The target was a YHS domain-containing protein from the Terrabacteria group, possibly a single domain of it.

Target sequence: MPKIPFFSKHPDTATDPVCKMDVDVSNPNGGTHEHDGETYYFCAPGCRVAFSKEPAKYLDPNFEGMHM

Starting minibinder: SDLKKLVDFFKKKLKELQDPEIADKAAKKLDDAADDDKAVDKVLKAIENLEKEGVSPAFVDKMKDNLDDFVANGKKFKPPS

Here is the predicted structure of the unmutated complex.
């Protein structure tokens, strides 16, 4: 049984910490990455790899997401 | 050209928010598409294909919105506020 993700507003979704998009935890298109014992779910490999290199950047409460 | 300025802005944001290797490939595709101010359709097609390269769908959608705004504003690049 998968755990309910920390950022999910619905039991079957999680929020991608890079793009802030909700992701299906059963089929995350970008895969997963573990950091400090927590599993994070990603919309795309671009977000997953970016997170894996700089997790503190994207977990910082001041991180504003993808503003353009 | 102003389209090239918009593309340069997209490339900067890609390198800030996505895997550097994916961002570099995406940047090359966007550069190749933006050969003049009338190349909006080519840039749009390039943007639409970036998800297959591993770029976030959220990022793709934001780029499409910015390109739509660019066209709506008479093909003038608006610096971020």
């Amino acid at each position: 049984m998968p755990k309910i993700p920390f950022f999910s507003k619905h039991p079957d979704t999680a929020t991608d910490p890079v793009c802030k998009m909700d992701v299906d935890v059963s089929n995350p298109n970008g895969g997963t990455h573990e950091h400090d014992g927590e599993t994070y779910y990603f919309c795309a490999p671009g977000c997953r790899v970016a997170f894996s290199k700089e997790p503190a950047k994207y977990l910082d409460p001041n991180f504003e997401g993808m503003h353009m | 050209s102003d389209l090239k300025k918009l593309v340069d802005f997209f490339k900067k944001k890609l390198k800030e928010l996505q895997d550097p290797e994916i961002a570099d490939k995406a940047a090359k595709k966007l550069d190749d598409a933006a050969d003049d101010d009338k190349a909006v359709d080519k840039v749009l097609k390039a943007i639409e294909n970036l998800e297959k390269e591993g770029v976030s769908p959220a990022f793709v959608d934001k780029m499409k919105d910015n390109l739509d705004d660019f066209v709506a504003n008479g093909k003038k690049f608006k610096p971020p506020s």

All structures, and the direction of every change in binding, were computed predictions that no measurement has confirmed.

The first round put glutamate in place of the binder's Leu17 and leucine in place of its Gly54, which was expected to hurt binding greatly. Leu17, in helix 1, had packed against target Met66, while Gly54, in a loop, had shared a backbone hydrogen bond with target Gly46. No reliable bound arrangement emerged, and either substitution could have been responsible.

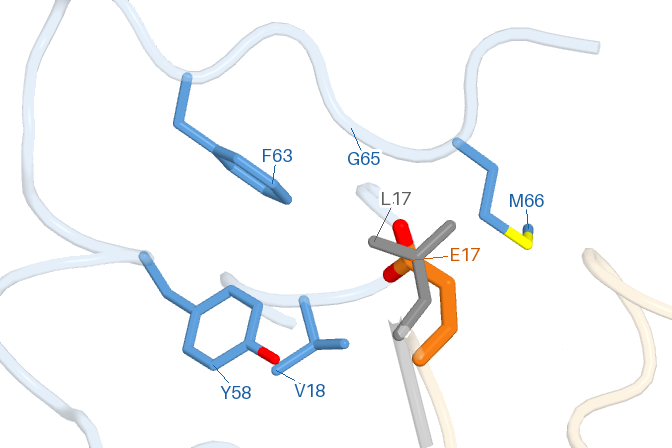
Glutamate (orange) in place of binder Leu17 (gray), with target residues including Phe63 and Met66 in blue. Each close-up shows one of several predicted models, with close polar atoms joined by dashes; the description keeps to bonds found in a majority of the models.

Isoleucine in place of Leu17, with phenylalanine in place of Pro57, was also expected to hurt badly. Leu17 had rested on target Met66, and Pro57, in helix 4, on target Met21 and Cys43. Although both replacements were hydrophobic, the variant could not be placed confidently.

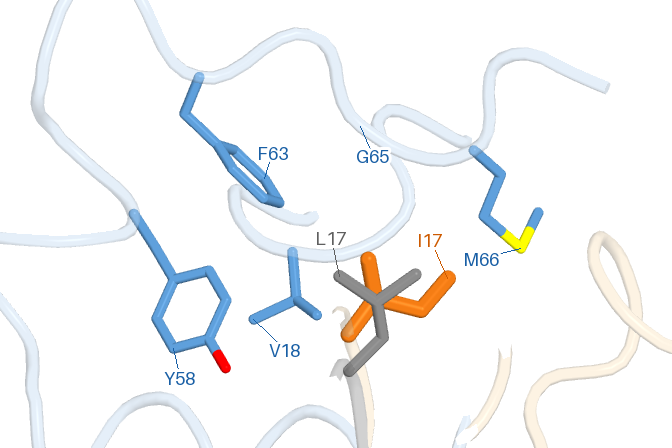
Isoleucine in place of binder Leu17, near target Phe63 and Met66.

Lysine in place of Pro57, tried alone, was expected to do severe harm. The binder's position became uncertain, perhaps because a long, charged chain was a poor match for target Met21 and Cys43, where the compact proline ring had sat.

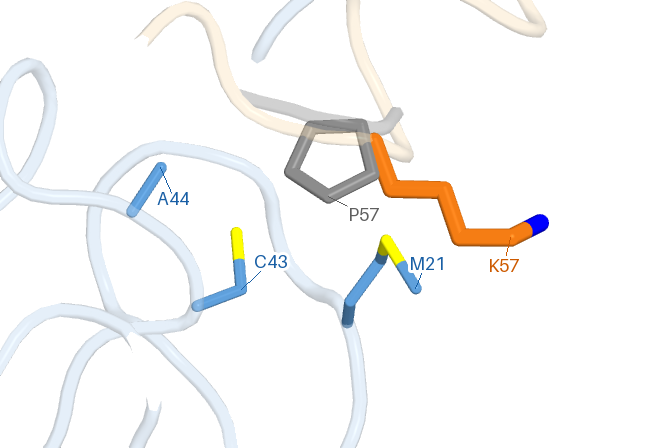
Lysine in place of binder Pro57, with target Met21, Cys43 and Ala44.

The fourth round combined glycine in place of Gln18 with alanine in place of Ser56, and was expected to hurt considerably. Of these loop residues, Gln18 had lain against target Gly46, while Ser56 had only grazed the surface around target Cys43. No dependable complex was obtained, possibly because the loops' preferred shapes had changed.

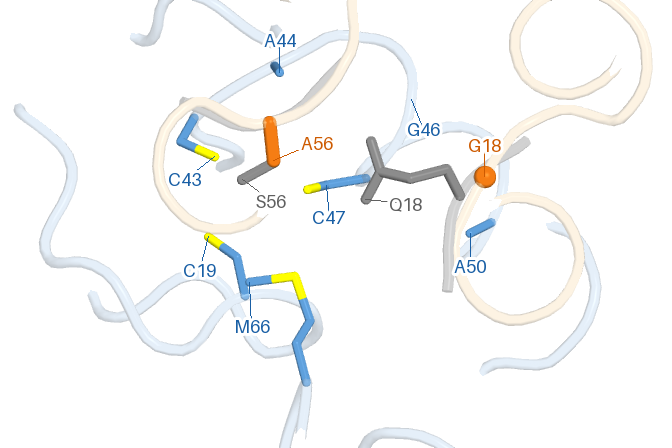
Alanine in place of binder Ser56 and glycine in place of Gln18, near target Cys43, Gly46 and Cys47.

Glutamine in place of Asp19 was expected to hurt sharply. This loop aspartate had packed against target Gly46 and Val49, shared a backbone hydrogen bond with Gly46 and formed a salt bridge with target Lys53. The longer, neutral glutamine left the binding mode unresolved, suggesting that length or charge mattered.

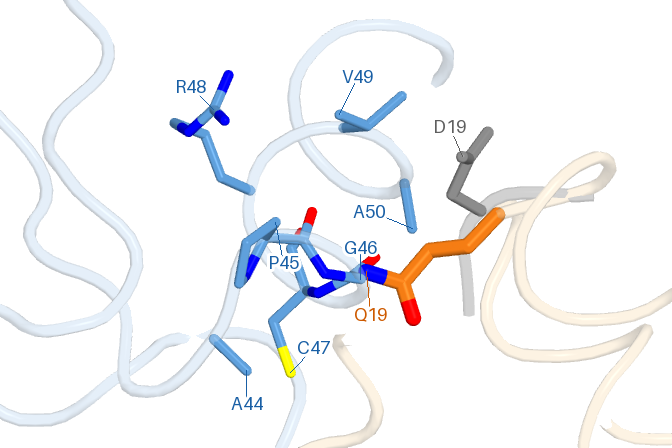
Glutamine in place of binder Asp19, overlaid on the earlier pose near target Gly46 and Val49.

Leucine in place of Phe9 was expected to help, and this variant replaced the starting sequence as the working design. The phenylalanine, in helix 1, had touched target Met68, whereas leucine made no steady contact with the target. The contacts did not explain the gain.

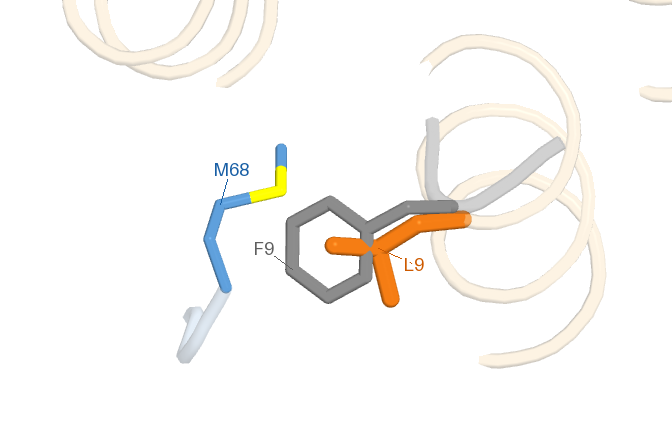
Leucine in place of binder Phe9, with target Met68.

Serine in place of Lys13 was expected to hurt greatly and was discarded. From helix 1, the lysine had lain along target His67 and Met68 and hydrogen-bonded to the His67 backbone. Serine was probably too short to do the same, although no trustworthy complex was available to show this.

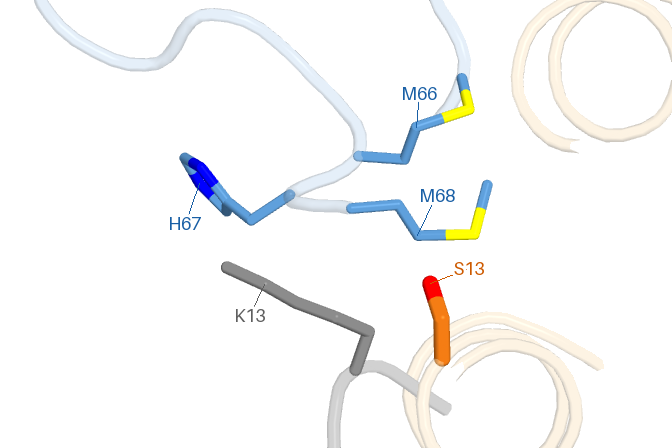
Serine in place of binder Lys13, near target His67 and Met68.

In the eighth round, tryptophan in place of Leu17 was expected to hurt. In the working design, leucine packed against target Phe63 and Met66; tryptophan instead met Gly65, Met66 and His67. The bulky indole may have been unable to settle beside Phe63, and leucine stayed.

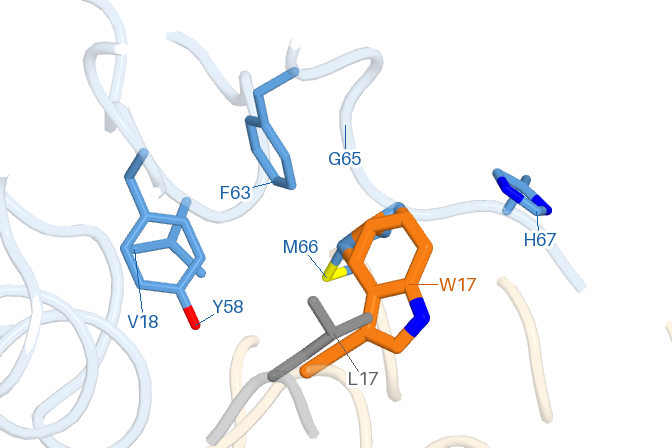
Tryptophan in place of binder Leu17, with target Phe63, Gly65, Met66 and His67.

Tryptophan in place of Met63, in helix 4, was likewise expected to hurt and was not kept. Both side chains merely brushed target Met68, but the binder's Phe10 and Asn66 lost their packing against it, as did its Lys62 against target Met66. The larger ring seemed to have disturbed its neighbours.

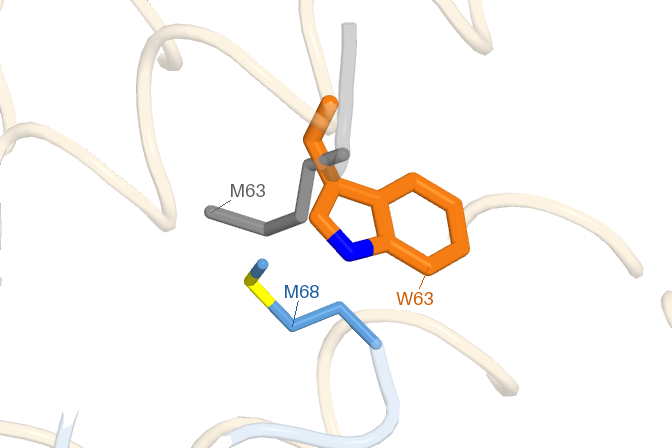
Tryptophan in place of binder Met63, with target Met68.

The tenth round introduced tyrosine in place of Leu17, which was expected to help and entered the working design. Tyrosine preserved the packing against target Phe63 and Met66 and added a hydrogen bond to the backbone of target His67. Its hydroxyl-tipped ring apparently reached a polar partner without giving up Phe63, as tryptophan had done.

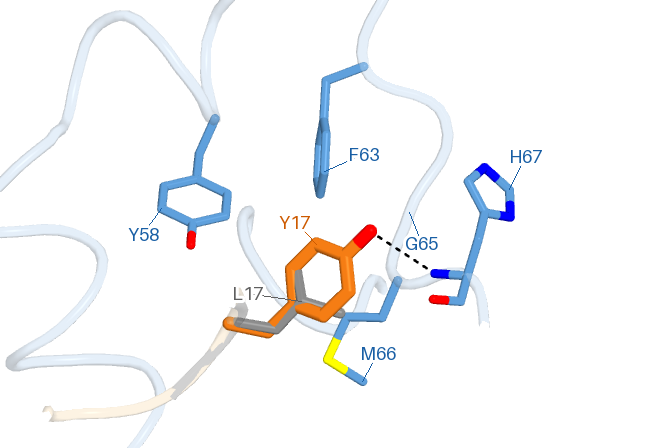
Tyrosine in place of binder Leu17, with target Phe63, Met66 and His67.

Threonine in place of Asp19 and asparagine in place of Lys62 were together expected to hurt severely, and neither was retained. Asp19 had engaged target Gly46 and Val49, while Lys62, in helix 4, had lain across target Met66 and Met68 and hydrogen-bonded to the Met66 backbone. The variant had no convincing placement, and the two effects could not be separated.

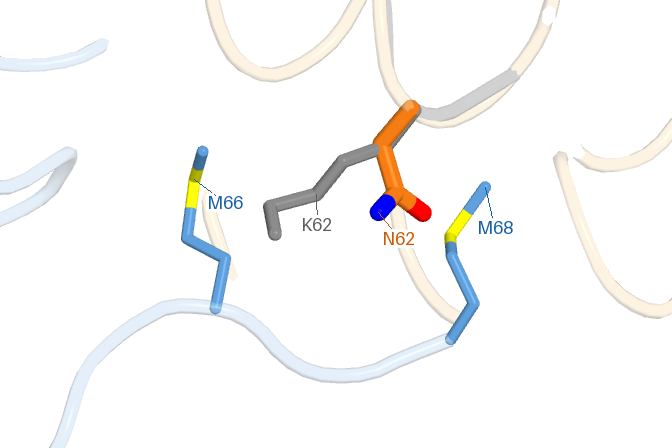
Asparagine in place of binder Lys62, overlaid on the earlier pose near target Met66 and Met68.

Tyrosine in place of Lys62 was expected to hurt greatly by itself, so lysine remained. The bound arrangement was again uncertain. A rigid ring presumably could not imitate a flexible chain that offered both hydrocarbon for the target methionines and an amine for the backbone.

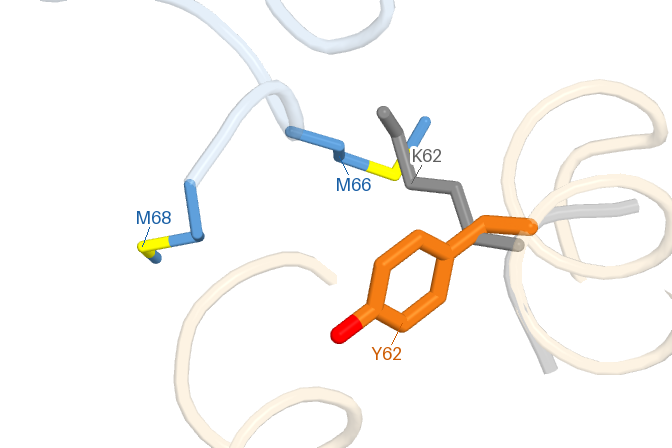
Tyrosine in place of binder Lys62, with target Met66 and Met68.

Alanine in place of Asp32, paired with methionine in place of Phe59, was expected to help, and both substitutions were carried forward. Position 32, in helix 2, had no steady target contact before or after. In helix 4, Phe59 had touched target Met66 and Met68, but methionine kept only Met66, and binder Asn66 also lost its packing against Met68. These losses did not account for the improvement. Alanine's preference for helices or methionine's flexibility might have contributed, but neither was tested alone.

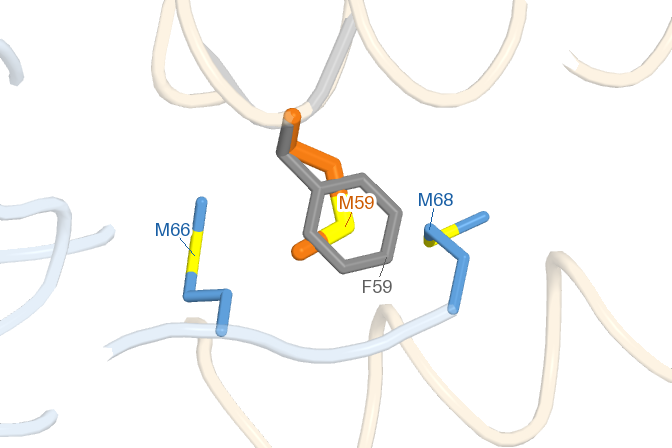
Methionine in place of binder Phe59, with target Met66 and Met68.

The fourteenth round brought tryptophan in place of Gln18 and tyrosine in place of Asn66; the pair was expected to hurt badly and was dropped. Tryptophan extended the contact with target Gly46 to Cys47 and Met66, tyrosine packed against target Met68, and binder Asp19 regained a salt bridge to target Lys53 that the working design lacked. However, binder Glu16 lost its backbone hydrogen bonding to target Lys57 and Tyr58, and binder Tyr17 left target Phe63. The added bulk may have shifted the binder away from more valuable contacts.

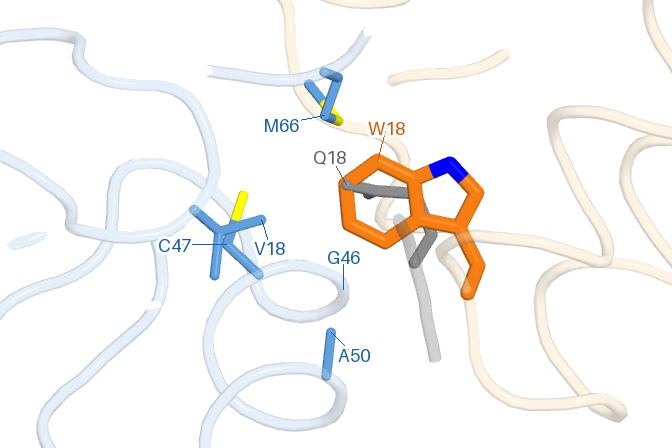
Tryptophan in place of binder Gln18, near target Gly46, Cys47 and Met66.

Lysine in place of Gly54 was expected to do great harm, and glycine was kept. The backbone hydrogen bond to target Gly46 survived, lysine touched target Pro45, and the Asp19 salt bridge reappeared. Yet binder Asp19 no longer packed against Gly46, nor binder Pro20 against target Lys53, suggesting that a side chain here unsettled the neighbouring loop.

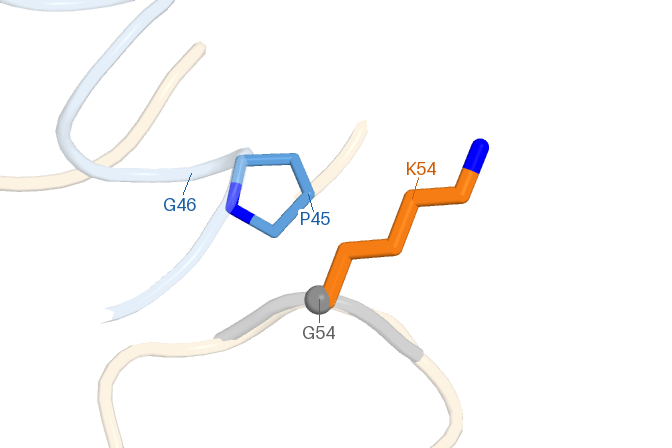
Lysine in place of binder Gly54, with target Pro45 and Gly46.

Leucine in place of Ile22, in helix 2, was expected to make little difference and was not adopted. Isoleucine had packed against target Pro45, whereas leucine only skimmed Gly46, so that packing appeared dispensable.

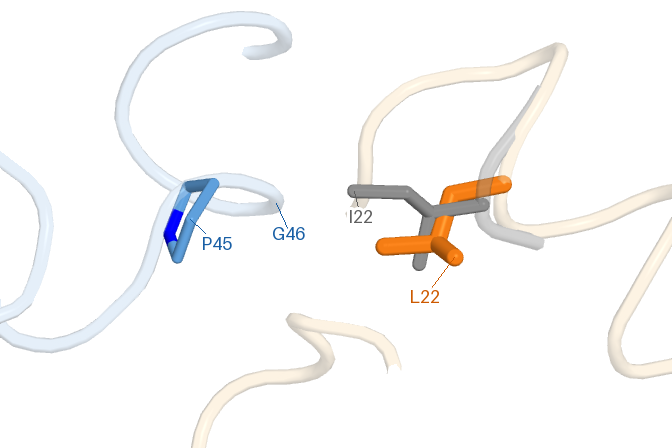
Leucine in place of binder Ile22, with target Pro45 and Gly46.

Asparagine in place of Asp19 was expected to hurt severely and was rejected. Aspartate had sat against target Gly46 and Val49, but its similarly sized, neutral counterpart gave no reliable complex. Together with the glutamine result, this pointed to the carboxylate. The salt bridge alone was an unlikely explanation, since the working design did without it.

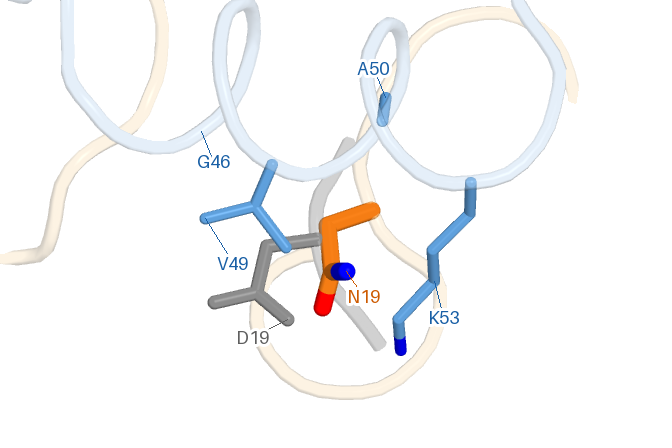
Asparagine in place of binder Asp19, near target Gly46, Val49 and Lys53.

The best design overall came from the thirteenth round and was predicted to bind far better than the start, with a confidently modelled interface. It carried leucine in place of Phe9, tyrosine in place of Leu17, alanine in place of Asp32 and methionine in place of Phe59.

Final minibinder: SDLKKLVDLFKKKLKEYQDPEIADKAAKKLDAAADDDKAVDKVLKAIENLEKEGVSPAMVDKMKDNLDDFVANGKKFKPPS

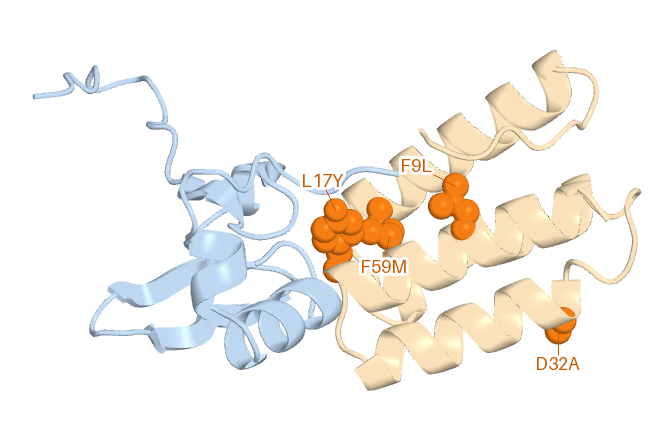
The final complex, with the target pale blue, the binder pale orange and the substituted side chains as orange spheres.

The predictions favoured a binder that covered the target's loop from Phe63 to Met68 with nonpolar surface while hydrogen-bonding to its backbone. On the binder, this meant tyrosine at position 17 and long, flexible lysines at 13 and 62, supported by the hydrophobic Phe10 and Met59 and by the Glu16 backbone beside target Lys57 and Tyr58. Around target Gly46, they favoured aspartate at binder position 19 and glycine at 54, with the compact Pro57 and Ala58 against target Cys19, Met21 and Cys43. They disfavoured neutral amides at 19, serine at 13, lysine at 54 or 57, tyrosine at 62 and tryptophan at 17 or 63. Added contacts were not expected to help where they displaced established ones.